Researcher: The target is a DNA-binding transcriptional regulator of the MarR family, from Actinomycetes, and the binder is a 63-residue minibinder.

Target sequence: MASDVGAHEVRQSVFRLVRRLRQERPEAGLSYSQLGALGWLEREGSMTNADLAAAEGVAPQTMMRTTAELVAGGLISRADNPEDRRQVLLTITEAGRELILEDRRRRDSFLAEAMETTLTPTERELLRLAAGLLDRLSEYQQ

Starting binder: SLEAELIAFAAEALGPDSEDFKERIGQYYEAKQFILENSKDPEKDVRKLIRINYQRIINFLAL

Predicted starting complex, target first:
Amino acid sequence: MASDVGAHEVRQSVFRLVRRLRQERPEAGLSYSQLGALGWLEREGSMTNADLAAAEGVAPQTMMRTTAELVAGGLISRADNPEDRRQVLLTITEAGRELILEDRRRRDSFLAEAMETTLTPTERELLRLAAGLLDRLSEYQQ
Amino acid sequence: SLEAELIAFAAEALGPDSEDFKERIGQYYEAKQFILENSKDPEKDVRKLIRINYQRIINFLAL
């Protein structure tokens, strides 16, 4: 509709771009579950398996498998929990942090190349300004 | 239903044929089953699980 502010179109375009960027994972990269757990640990420092499972909305057994994989890969480590001896604390390692950064860099490089290849300099500037508008919309509160 | 709405959102956001969609929804149902077997208030906890899943899908896309 002409009076329509285009909210549906904006939403659909954002999702399509984000889905395309997610497809740019390294072949030997982390799974969806592994990235989620690593992201929490990078932001929060250390967490138990139960804390991670609750934060990710997954069953505890599911998260135990994910964190065991990350430990085996050297991306997180286990430590004693002085506040609850029955549960270990999980902490991201330097290797884990670097792998998250590499994953992010790969997606940014893909996007930068696509922008250079498919957009004019003016269009790239318009897109950069639009990103600021998306940030402002993200802060809207009712 | 709230669950049906979540599944539709996940399909739209992740792509209905994607492995990411299948994985997230599978994990949702595994977590729901855990709540049904262990929670003192399953209806409340399933509603919370649904809210967490919206946030996790959004955060995954931002990674």

What is the site like?

Modeller: It is mostly helical. The target offers nonpolar surface at F15, V18, Y32 and L35, several arginines including R11, R22 and R107, and a stretch from E56 to T62 that includes a short loop. All the structures and outcomes here are model predictions, untested by experiment.

Researcher: What do A13Y and I52H do to the starting binder?

Modeller: They are expected to hurt. Binder A13 rests against target F15, and binder I52 grazes target A54 to G57. The mutant has no reliable binding pose. The rings may fit poorly, but either substitution could be responsible.

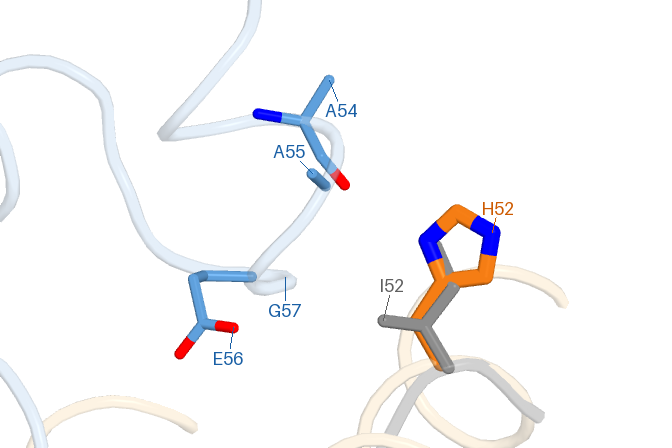
I52H beside target A54 to G57, with the old side chain gray, the new one orange and target residues blue. Dashes in these pictures mark polar contacts in a single prediction; the text counts only contacts that most of the models share.

Researcher: What about G15K with E30K?

Modeller: This pair is also expected to hurt. Binder G15, in a loop, brushes target R19, while binder E30 hydrogen-bonds to target T62. The mutant cannot be placed with confidence. Added positive charge may suit this arginine-rich site badly.

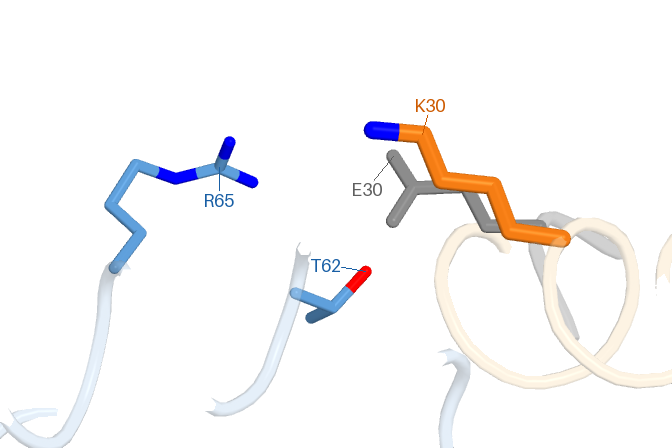
E30K with target T62 and R65.

Researcher: And R56L with L63F?

Modeller: They are expected to hurt. Binder R56 forms a salt bridge with target E56, and binder L63 lies against target L35, its backbone hydrogen-bonded to target R107. Leucine cannot make that bridge and phenylalanine needs more room. Either might explain why no dependable pose emerges.

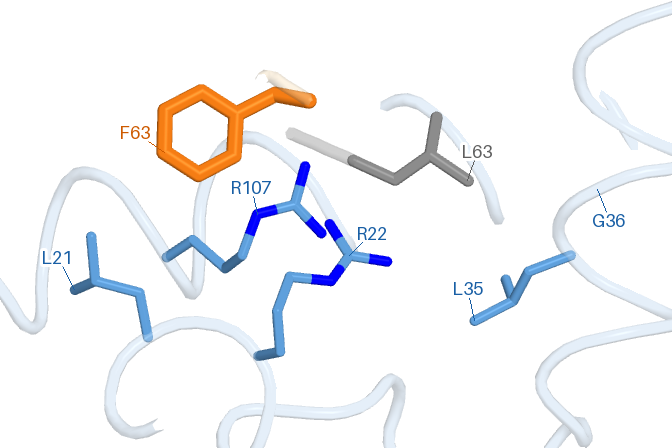
L63F with target L21, R22, L35, G36 and R107.

Researcher: How do G15P and E30A fare?

Modeller: The combination is expected to hurt, again leaving the pose uncertain. Proline restricts the binder's loop near target R19, and alanine cannot keep the hydrogen bond to target T62. Both positions change together again, so their effects remain entangled.

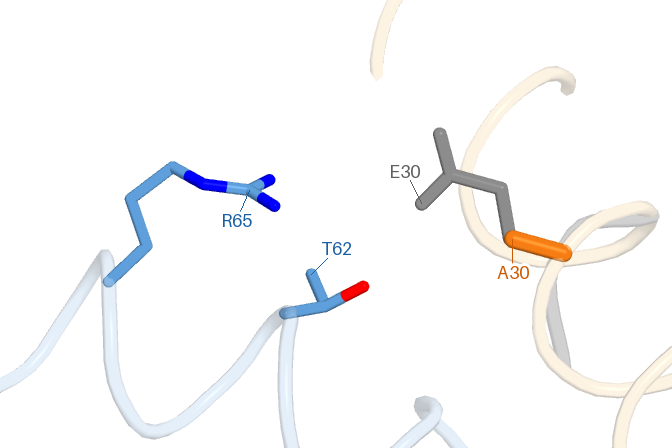
E30A with target T62 and R65.

Researcher: What happens with E12D and F60Y?

Modeller: Little change is expected. The shorter binder D12 keeps the salt bridge to target R11 but loses a hydrogen bond to target Q12. Binder Y60 retains the packing on target R22 and Y32, reaches target L35, and adds hydrogen bonds to target R25 and the R22 backbone. Gains and losses may cancel.

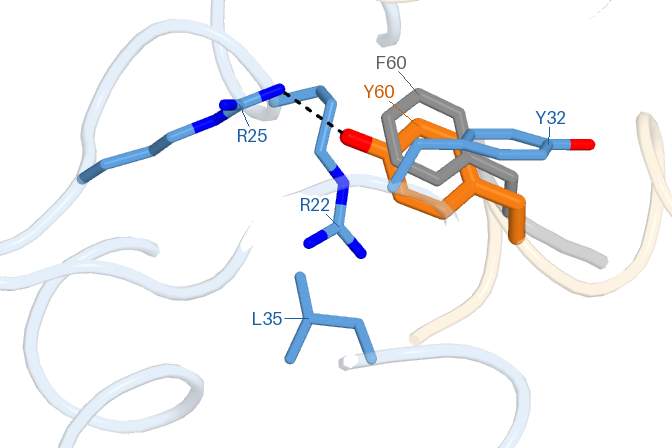
F60Y with target R22, R25, Y32 and L35.

Researcher: And F9M alone?

Modeller: It is expected to be neutral. Binder F9 only skims target F15, and methionine makes no lasting contact, so there is probably little to lose.

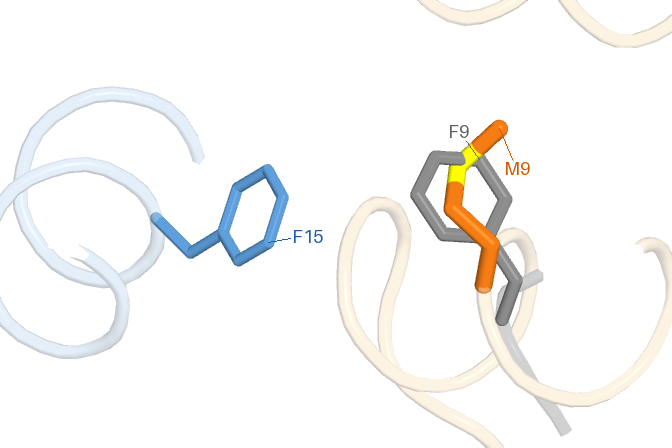
F9M with target F15.

Researcher: What does D20G do?

Modeller: No real difference is expected. Binder D20 gives up its salt bridge to target R25, and glycine just brushes target Y32. The bridge seems dispensable, though a new one between binder E30 and target R65 may compensate.

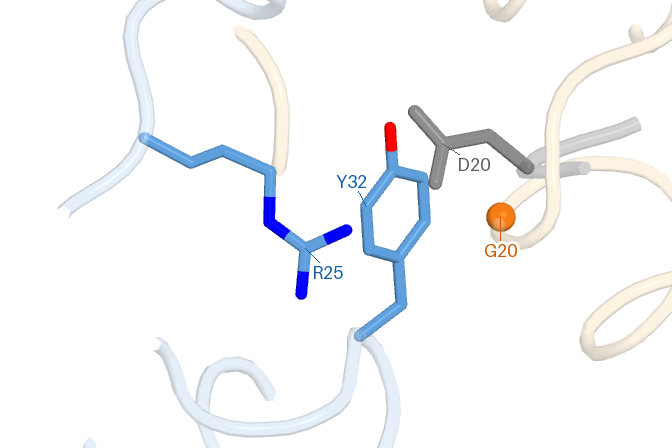
D20G with target R25 and Y32.

Researcher: How about L14I?

Modeller: It is expected to neither help nor hurt. Leucine and isoleucine are similar in size and chemistry, and at this binder position both make only glancing contact with target R19.

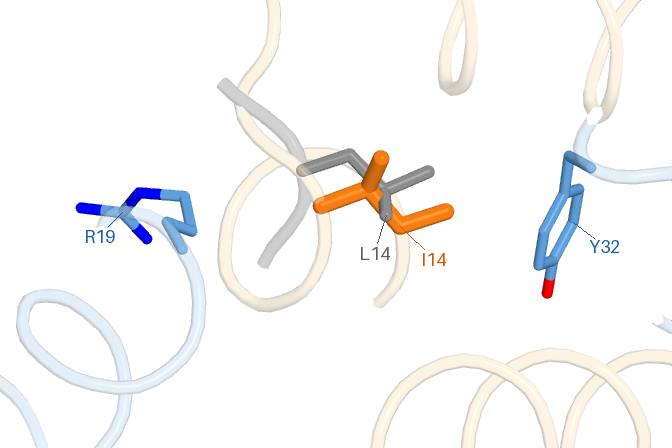
L14I with target R19 and Y32.

Researcher: And G15K paired with F60E?

Modeller: The mutant is expected to do about as well as the start. Binder K15 packs against target R19. Binder E60 keeps touching target Y32, but leaves target R22 and sits near the like charge of target E56. Binder D20 and L61 pick up contact with that arginine, perhaps compensating. Since G15K is tolerated here, suspicion for the earlier lysine mutant shifts toward E30K.

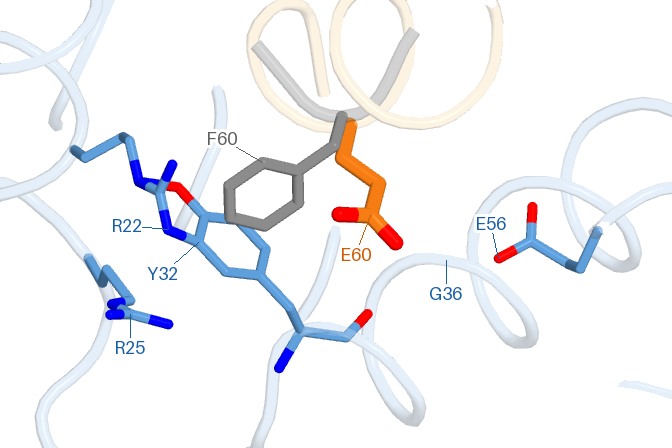
F60E with target R22, R25, Y32, G36 and E56.

Researcher: What comes of F9L with A31R?

Modeller: No net effect is expected. Binder L9 settles on target F15, and binder R31 extends alanine's contact with target V58 to the neighbouring G57 and A59. However, binder Q27 and E30 lose touch with target T62. That hydrogen bond from binder E30 therefore does not appear essential.

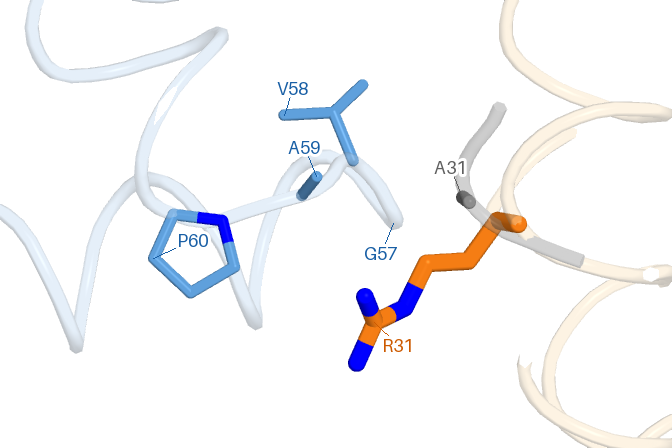
A31R with target G57, V58, A59 and P60.

Researcher: What about I52V with I57T?

Modeller: They are expected to help a great deal, and this mutant becomes the working design. Binder V52 packs against target E56, where isoleucine only grazed the surface. Binder T57, like the isoleucine before it, hardly reaches target Y32. Smaller side chains may let the binder's third helix seat better, but the contacts explain little of so large a gain, and neither substitution can be credited alone.

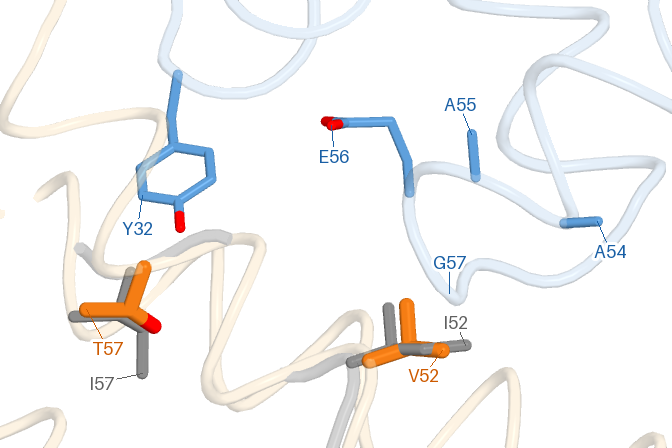
I52V and I57T with target Y32 and A54 to G57.

Researcher: On that background, what do E23R and L49E do?

Modeller: They are expected to hurt badly. Binder E23 hydrogen-bonds to the side chain and backbone of target S33, and binder L49 covers target G57. No trustworthy pose remains. Arginine cannot replace glutamate as a hydrogen-bond acceptor, and a charge at binder position 49 may be costly to bury, so both are plausible causes.

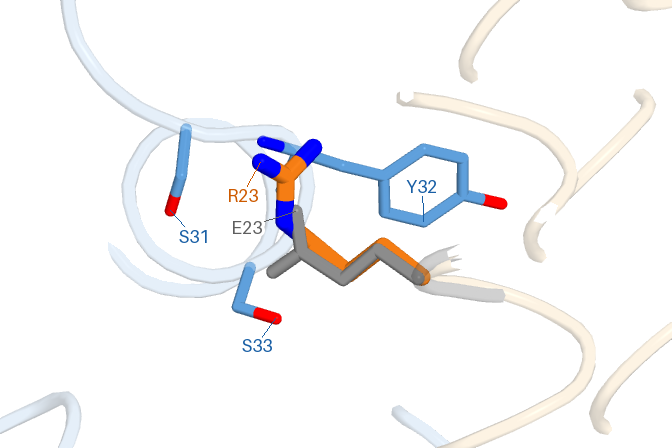
E23R overlaid on the working design's pose, with target S31, Y32 and S33.

Researcher: And Q27F with F60W?

Modeller: They are expected to leave things much as they are. Binder F27 trades glutamine's hydrogen bond to target S33 for packing, and still touches target V58 and T62. Binder W60 stays on target R22 and Y32, but loses target L35 and a backbone hydrogen bond to that arginine. The larger rings seem to fit without adding anything.

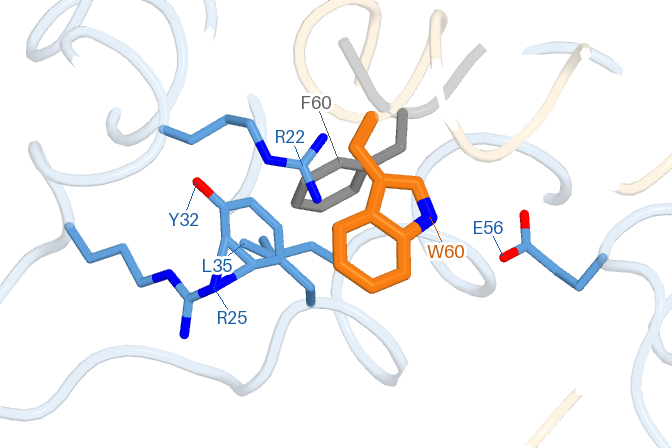
F60W with target R22, R25, Y32, L35 and E56.

Researcher: How does V52T with L63Y compare?

Modeller: It is expected to hurt. Binder T52 keeps target E56 and adds target G57. Binder Y63 keeps leucine's contacts, reaches target I100 and gains a backbone hydrogen bond to target R22. These extra contacts do not explain the decline. Burying a hydroxyl or fitting a ring may carry a cost.

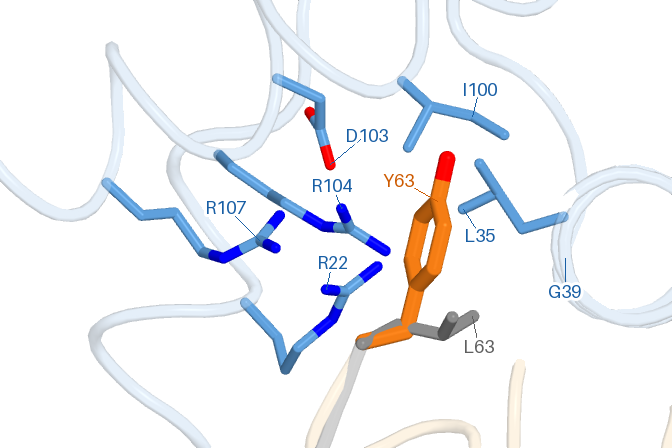
L63Y with target R22, L35, G39, I100, D103, R104 and R107.

Researcher: What about F9Y with N53V?

Modeller: This pair is expected to help, and it joins the working design. Binder Y9 lies on target F15, as phenylalanine now does, and binder V53 stays as marginal to target G57 as asparagine. Elsewhere, binder L14 and D20 engage target R22, and binder V52 reaches target G57, while some packing on target Y32 is lost. The benefit may be indirect and cannot be assigned to either substitution.

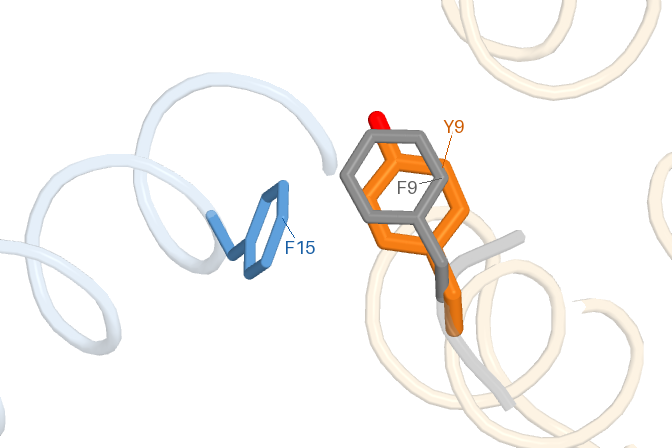
F9Y with target F15.

Researcher: And R24A?

Modeller: It is expected to help, and it is kept. Binder R24 hydrogen-bonds to the backbone of target E56, whereas alanine packs against target Y32. Binder L14 returns to that ring, and binder E23 regains its bond to the target S33 backbone. Removing a long, charged side chain probably allows a snugger fit, worth more than the lost hydrogen bond.

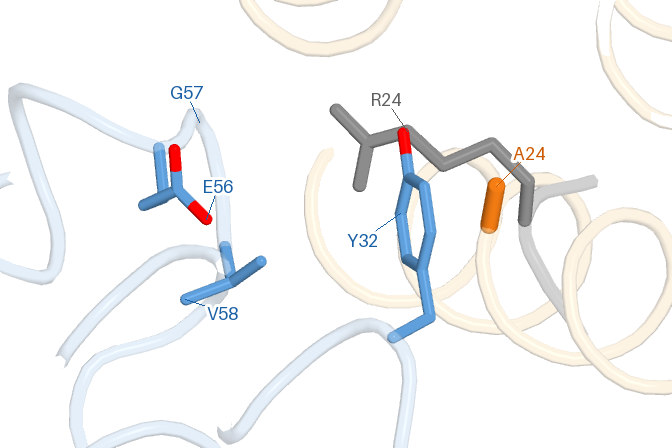
R24A with target Y32, E56, G57 and V58.

Researcher: Which design is best overall?

Modeller: The one carrying F9Y, R24A, I52V, N53V and I57T. It is predicted to be far better than the start, with a confidently modelled interface.

Final binder: SLEAELIAYAAEALGPDSEDFKEAIGQYYEAKQFILENSKDPEKDVRKLIRVVYQRTINFLAL

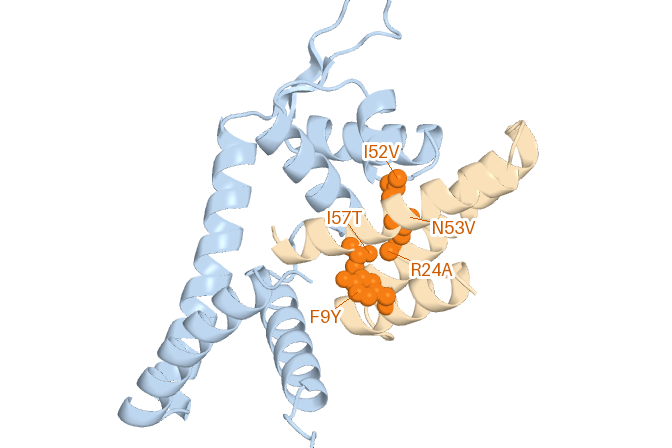
The final complex, with the target pale blue, the binder pale orange and the side chains that differ from the start as orange spheres.

Researcher: So what does this target want from a binder?

Modeller: The predictions favor close, largely nonpolar packing with well-placed polar partners. Binder Y9 and A13 cover target F15, and binder L14 and A24 meet target Y32. Binder F60, L61 and L63 spread over target V18, R22, Y32 and L35, while binder A31, F34, L49 and V52 follow target E56 to P60. For polar contacts, the best design pairs acidic binder E12 and E23 with target R11 and S33, and binder R56 with target E56.

Compact side chains are favored at binder position 24 and, as a pair, at 52 and 57, as is the combination of Y9 and V53. Binder positions 20, 27 and 60 appear tolerant. The predictions argue for caution with charge changes at binder positions 23, 30, 49 and 56, rings at 13, 52 and 63, and proline at 15, although each of those warnings comes from paired substitutions. Above all, they favor a good fit over simply adding contacts.